# Heavy- and light-chain swaps at a helical face of a bacterial DUF4041 domain

The binder, an antibody Fv, covers a mostly helical face of its target, a DUF4041 domain-containing protein from Bacteria. The heavy chain lies along one long helical stretch and reaches a neighbouring helix; the light chain covers the end of that neighbour and the loop after it. Structures and changes in binding alike were computed, never measured.

Target: MLDELADEFGYMQAGMELKKARERTRLMISTRTAATCDYVEAVRSMTAINFVADAFNGKVDTVLTNVKHDNYGTLAQQIKDAYALVNHLGKPFKDARILPEYLQARLEELHWATVAHELKMKEREWTCYI

Starting design: VH: EVQLVESGGGLVQPGGSLRLSCAASGFFIIINIMSWVRQAPGKGLEWVATIFSVVDIIYYLDSVKGRFTISRDSSKNTLYLQMNSLRAEDTAVYYCAPLFSWPSNYWGQGTLVTVSS VL: DIQMTQSPSSLSASVGDRVTITCKASQNVKALLAWYQQKPGKAPKTLIYLRGLLATGVPSRFSGSGSGTDFTLTISSLQPEDFATYFCLQYLSYPRTFGQGTKVEIK

Residues are numbered sequentially along each chain, not by an antibody scheme. In the starting model, heavy I33 and F52 rested on target E101 and Q104, with F52 also touching P100. Heavy V54 met Q104 and L107, and heavy W102 met R24, L27 and M28. On the light chain, L32, L50 and L53 lay near target L27 and T33, while R96 formed a salt bridge with E101. Each variant below carried its swaps on the best design so far.

1. With light L53I, the binder appeared to bind the target just as tightly, so the best design so far stayed the starting one. Position 53 is in CDR-L2, where leucine rested against target L27. Isoleucine kept that contact. The two side chains are equally greasy and similar in size, which probably explains the even result.

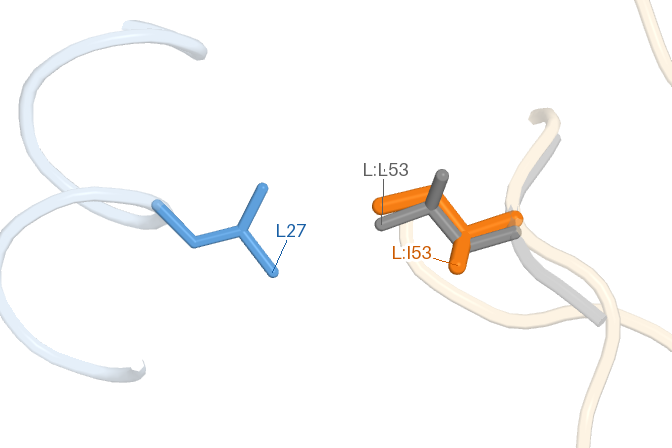
Light L53I beside target L27, with the old side chain in gray, the new one in orange and the target in blue. Each close-up shows one of several predicted models, with close polar atoms joined by dashes; some don't hold up in repeat predictions, and the text doesn't count them.

2. In the presence of light L32H, binding to the target appeared enhanced, and the swap was carried forward. This CDR-L1 residue sat against target T33 both as leucine and as histidine. Nearby, the side chain of light K30 gained an H-bond to the backbone of target C37. A polar ring may suit this polar loop better than a greasy chain, though the contacts only hint at why.

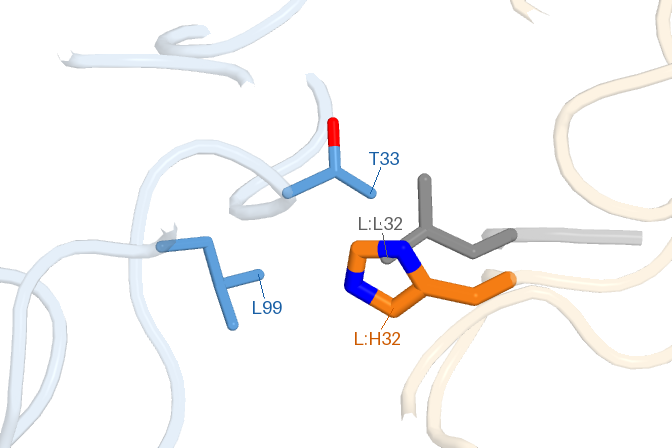
Light L32H near target T33 and L99.

3. Heavy I33T seemed to diminish affinity by a large margin, and the swap was dropped. I33, in CDR-H1, had lain against target E101 and Q104. With threonine there, the model could not place the binder reliably, so no new contacts can be read. Threonine is smaller and more polar, and the likely loss is greasy contact in the middle of the interface.

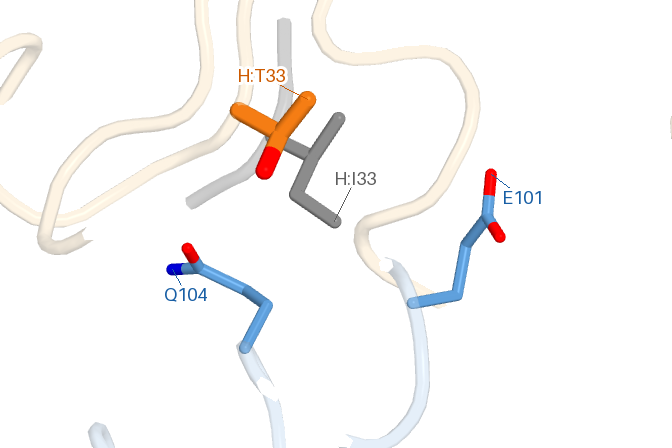
Heavy I33T at target E101 and Q104.

4. Our model estimated that heavy F52Y strongly diminished binding, so the best design so far was kept. F52, in CDR-H2, had covered target P100, E101 and Q104. The tyrosine version gave no trustworthy placement. Tyrosine keeps the aromatic ring but adds a hydroxyl, which this contact may have no room or partner for.

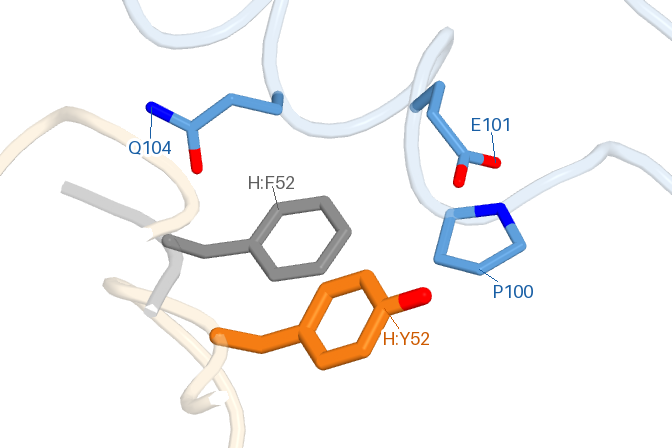
Heavy F52Y at target P100, E101 and Q104.

5. The heavy I31V variant's affinity probably stayed level with the best design so far, which was left unchanged. Isoleucine at this CDR-H1 position lay against target W112; valine kept that contact and also touched H111. Valine is only slightly smaller and just as greasy, so an even result is unsurprising.

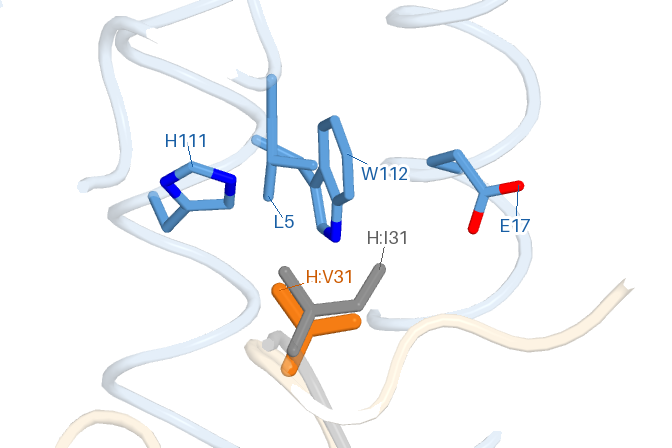
Heavy I31V near target L5, E17, H111 and W112.

6. The heavy F52W mutation was predicted to compromise affinity for the target severely, and it was not kept. Phenylalanine had again been resting on target P100, E101 and Q104, and with tryptophan the model found no dependable placement. Tryptophan is aromatic but bulkier. Since F52Y fared as badly, an aromatic ring alone seems insufficient here; the spot appears closely matched to phenylalanine.

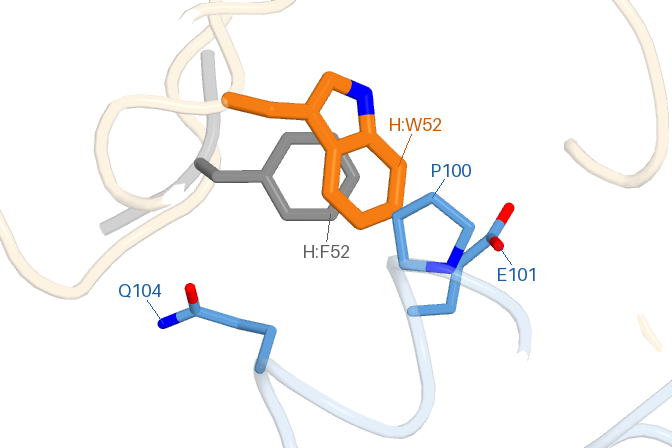
Heavy F52W at target P100, E101 and Q104.

7. With heavy V54L, the binder appeared to bind the target more tightly, and the swap joined the best design so far. Valine in CDR-H2 had touched target Q104 and L107, with a backbone H-bond to Q104. Leucine kept all of this and added contact with E108. Light K30 gained an H-bond to target T36, while heavy S53 lost its backbone H-bond to Q104. The longer greasy side chain probably covers more of the helix.

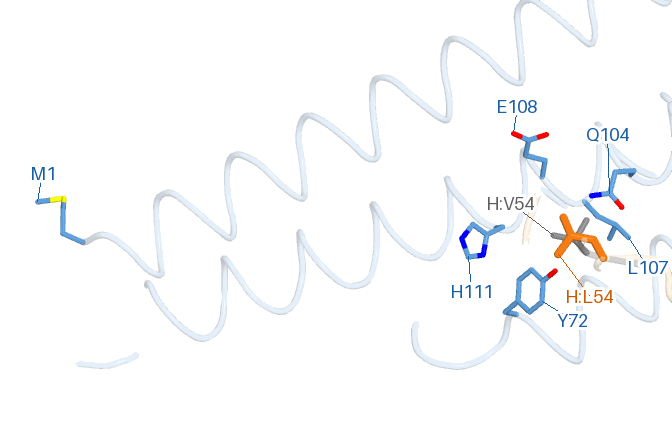
Heavy V54L near target M1, Y72, Q104, L107, E108 and H111.

8. In the presence of heavy N32Y, binding to the target appeared unaffected, and the best design so far stood. Asparagine at this CDR-H1 position had made only glancing contact with target Q104. Tyrosine formed an H-bond to E17 and lay against E108, and heavy W102 regained contact with R24. Light K30, however, lost its H-bond to T36. The gains and the loss may have offset each other.

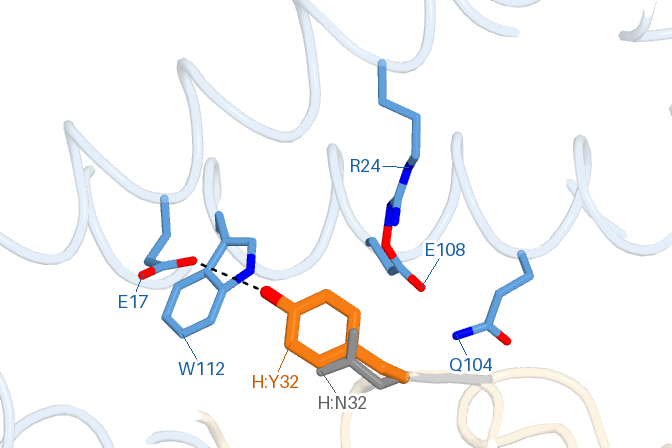
Heavy N32Y near target E17, R24, Q104, E108 and W112.

9. Light K30R seemed to leave affinity intact, so lysine stayed. This CDR-L1 side chain had formed H-bonds to target T36 and to the backbone of C37, and had rested against I49. Arginine did all three, and light H32 gained an H-bond to the backbone of T33. Both side chains are long and positively charged, which fits the even outcome.

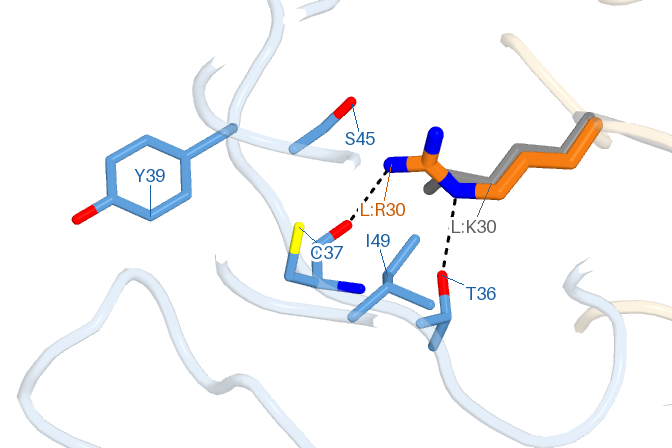
Light K30R near target T36, C37, Y39, S45 and I49.

10. Our model estimated that heavy I33R + heavy W102A greatly diminished binding, and the pair was dropped. I33 had lain against target E101 and Q104, while W102, in CDR-H3, only grazed R24. Neither new residue could be placed with confidence. Arginine puts a large charged chain where a greasy one had been, a plausible cause, but the two swaps were not separated.

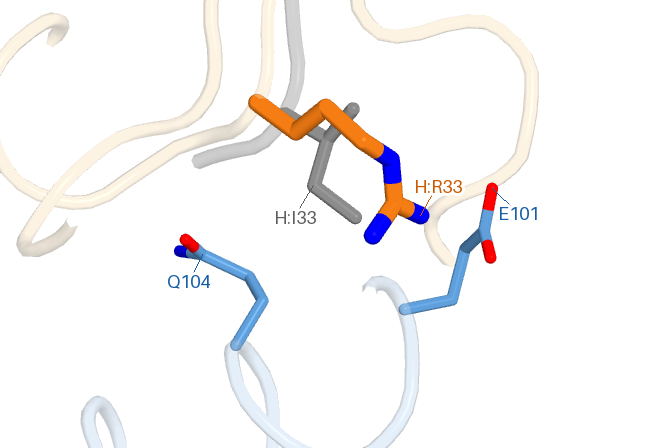
Heavy I33R, from the variant that also carried heavy W102A, at target E101 and Q104.

11. The heavy N32Y + light L53Y variant's affinity probably rose above the best design so far, and both swaps were carried forward. Heavy Y32 formed H-bonds to target E17 and W112 and lay against E108 and W112, where N32 had offered little. Light Y53 kept the leucine's contact with L27 and added T31, and heavy W102 touched R24 again. The larger, partly polar tyrosines probably cover more surface. Heavy N32Y alone had shown no gain, so the benefit belongs to the pair or to light L53Y, which was not tried alone.

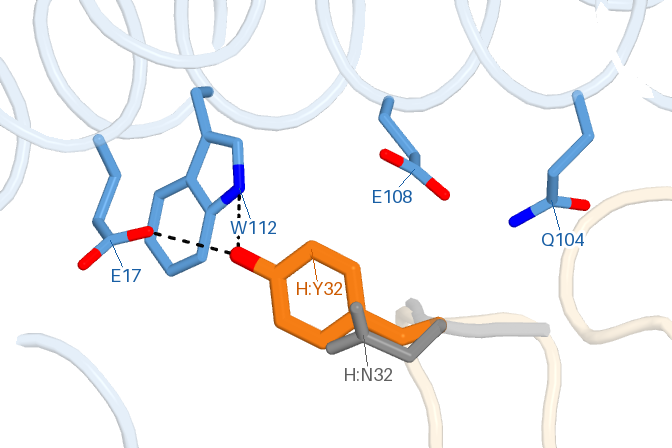
Heavy N32Y, from the variant that also carried light L53Y, near target E17, Q104, E108 and W112.

12. The heavy I33G + heavy L54I mutations were predicted to compromise affinity for the target badly, and neither was kept. Glycine retained only a faint touch on target Q104, where isoleucine had covered E101 and Q104. At 54, isoleucine still met Q104, L107 and E108 and added H111, but lost the backbone H-bonds to K80 and Q104. Heavy S53 also lost an H-bond to Q104, while heavy V55 gained contact with L107. Removing the side chain at 33 is a likely contributor, though the swaps came together.

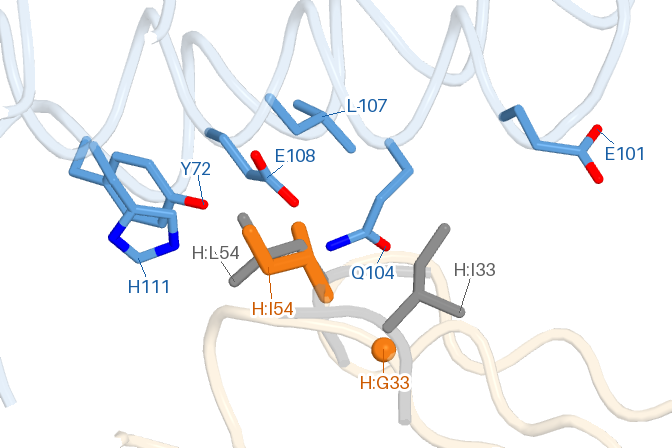
Heavy I33G + heavy L54I near target Y72, E101, Q104, L107, E108 and H111.

13. With heavy I30V, the binder appeared to bind the target just as tightly, and the best design so far did not change. Isoleucine, in CDR-H1, had rested against target M1; the slightly shorter valine made no lasting contact with the target. That contact therefore seems to contribute little.

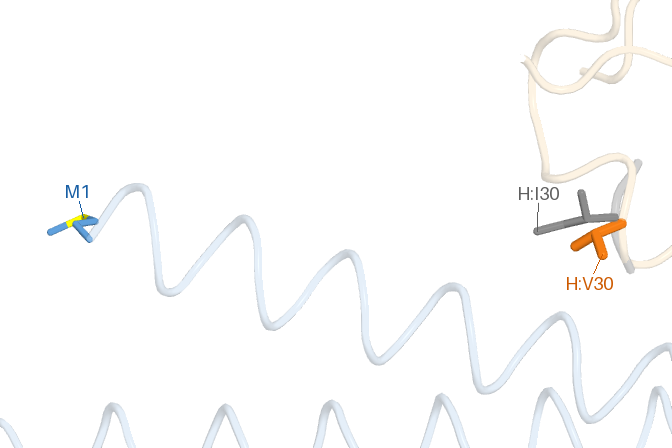
Heavy I30V near target M1.

14. In the presence of heavy F28L, binding to the target appeared unaffected, and phenylalanine stayed. In CDR-H1, F28 had touched target L5, E8 and F9. Leucine kept L5 and F9, gave up E8 and reached W112. Both residues are greasy, and that seems to be enough here, with no evident need for an aromatic ring.

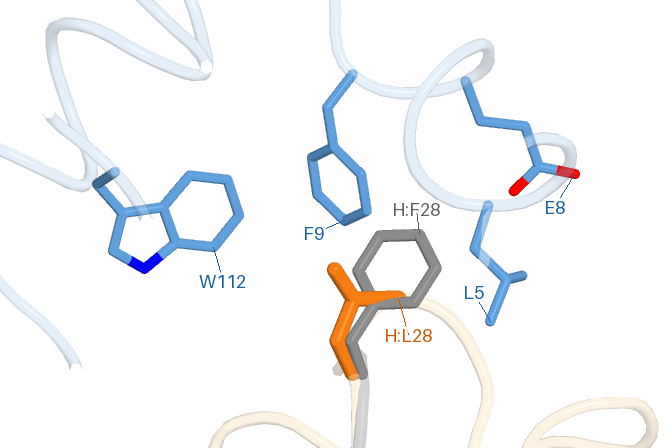
Heavy F28L near target L5, E8, F9 and W112.

15. Heavy L54A seemed to diminish affinity, and leucine was retained. L54 had lain against target Q104, L107 and E108. Alanine kept only L107, although the backbone H-bonds to K80 and Q104 remained and heavy S53 gained one to Q104. With those H-bonds intact, the loss probably comes from the shortened greasy side chain.

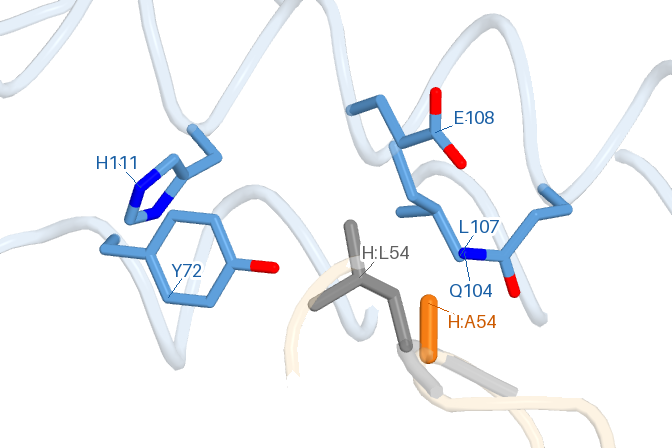
Heavy L54A near target Y72, Q104, L107, E108 and H111.

16. Our model estimated that light R96N did not change binding, so the best design so far kept its arginine. R96, in CDR-L3, had formed a salt bridge with target E101; asparagine made no lasting contact. Heavy S53 also lost an H-bond to Q104, while heavy F28 gained contact with E17. The contacts do not clearly explain why losing the salt bridge cost nothing.

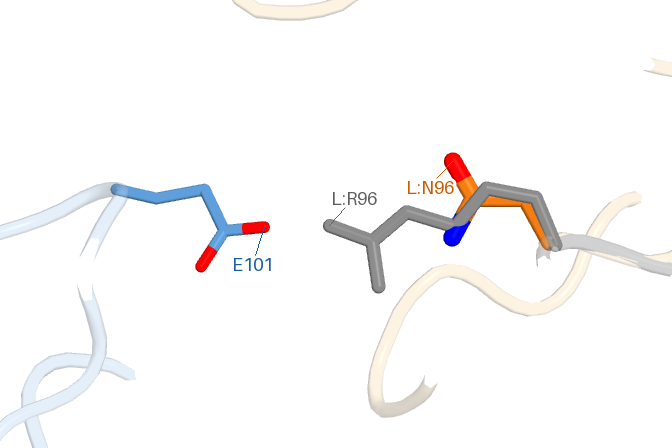
Light R96N near target E101.

The overall best design was therefore the one from variant 11, which carries light L32H, heavy V54L, heavy N32Y and light L53Y. It was predicted to bind far better than the starting design.

Final design: VH: EVQLVESGGGLVQPGGSLRLSCAASGFFIIIYIMSWVRQAPGKGLEWVATIFSLVDIIYYLDSVKGRFTISRDSSKNTLYLQMNSLRAEDTAVYYCAPLFSWPSNYWGQGTLVTVSS VL: DIQMTQSPSSLSASVGDRVTITCKASQNVKAHLAWYQQKPGKAPKTLIYLRGYLATGVPSRFSGSGSGTDFTLTISSLQPEDFATYFCLQYLSYPRTFGQGTKVEIK

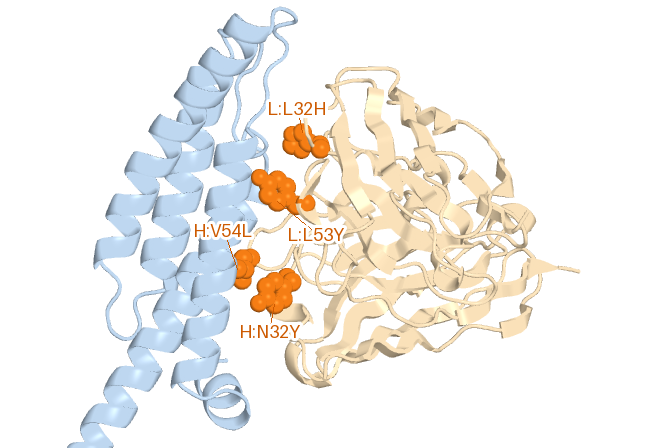
The whole final complex, with the target in pale blue, the binder in pale orange and the side chains that differ from the start as orange spheres.

What this target seems to want, going by the predictions, is a snug greasy core on the heavy chain facing P100, E101 and Q104. They favor keeping phenylalanine at heavy 52, since both tyrosine and tryptophan were costly. They favor isoleucine at heavy 33: threonine alone was very costly, and arginine and glycine also failed, though each alongside another swap. At heavy 54, a leucine suits Q104, L107 and E108 better than valine or alanine; isoleucine was seen only beside I33G, so it remains unjudged.

Around that core the predictions allow more freedom. Heavy 28, 30 and 31 tolerated modest changes among greasy residues. On the light chain, position 30 accepted either lysine or arginine facing T36 and C37, and histidine at 32 was favored over leucine beside T33. Tyrosines at heavy 32 and light 53 are favored together, with their separate shares unsettled. The salt bridge from light R96 to E101 looks dispensable.

The predictions therefore advise against shrinking, enlarging or adding polarity at the heavy-chain core, and favor looking for gains at its edges, where larger or more polar side chains can reach further across the target.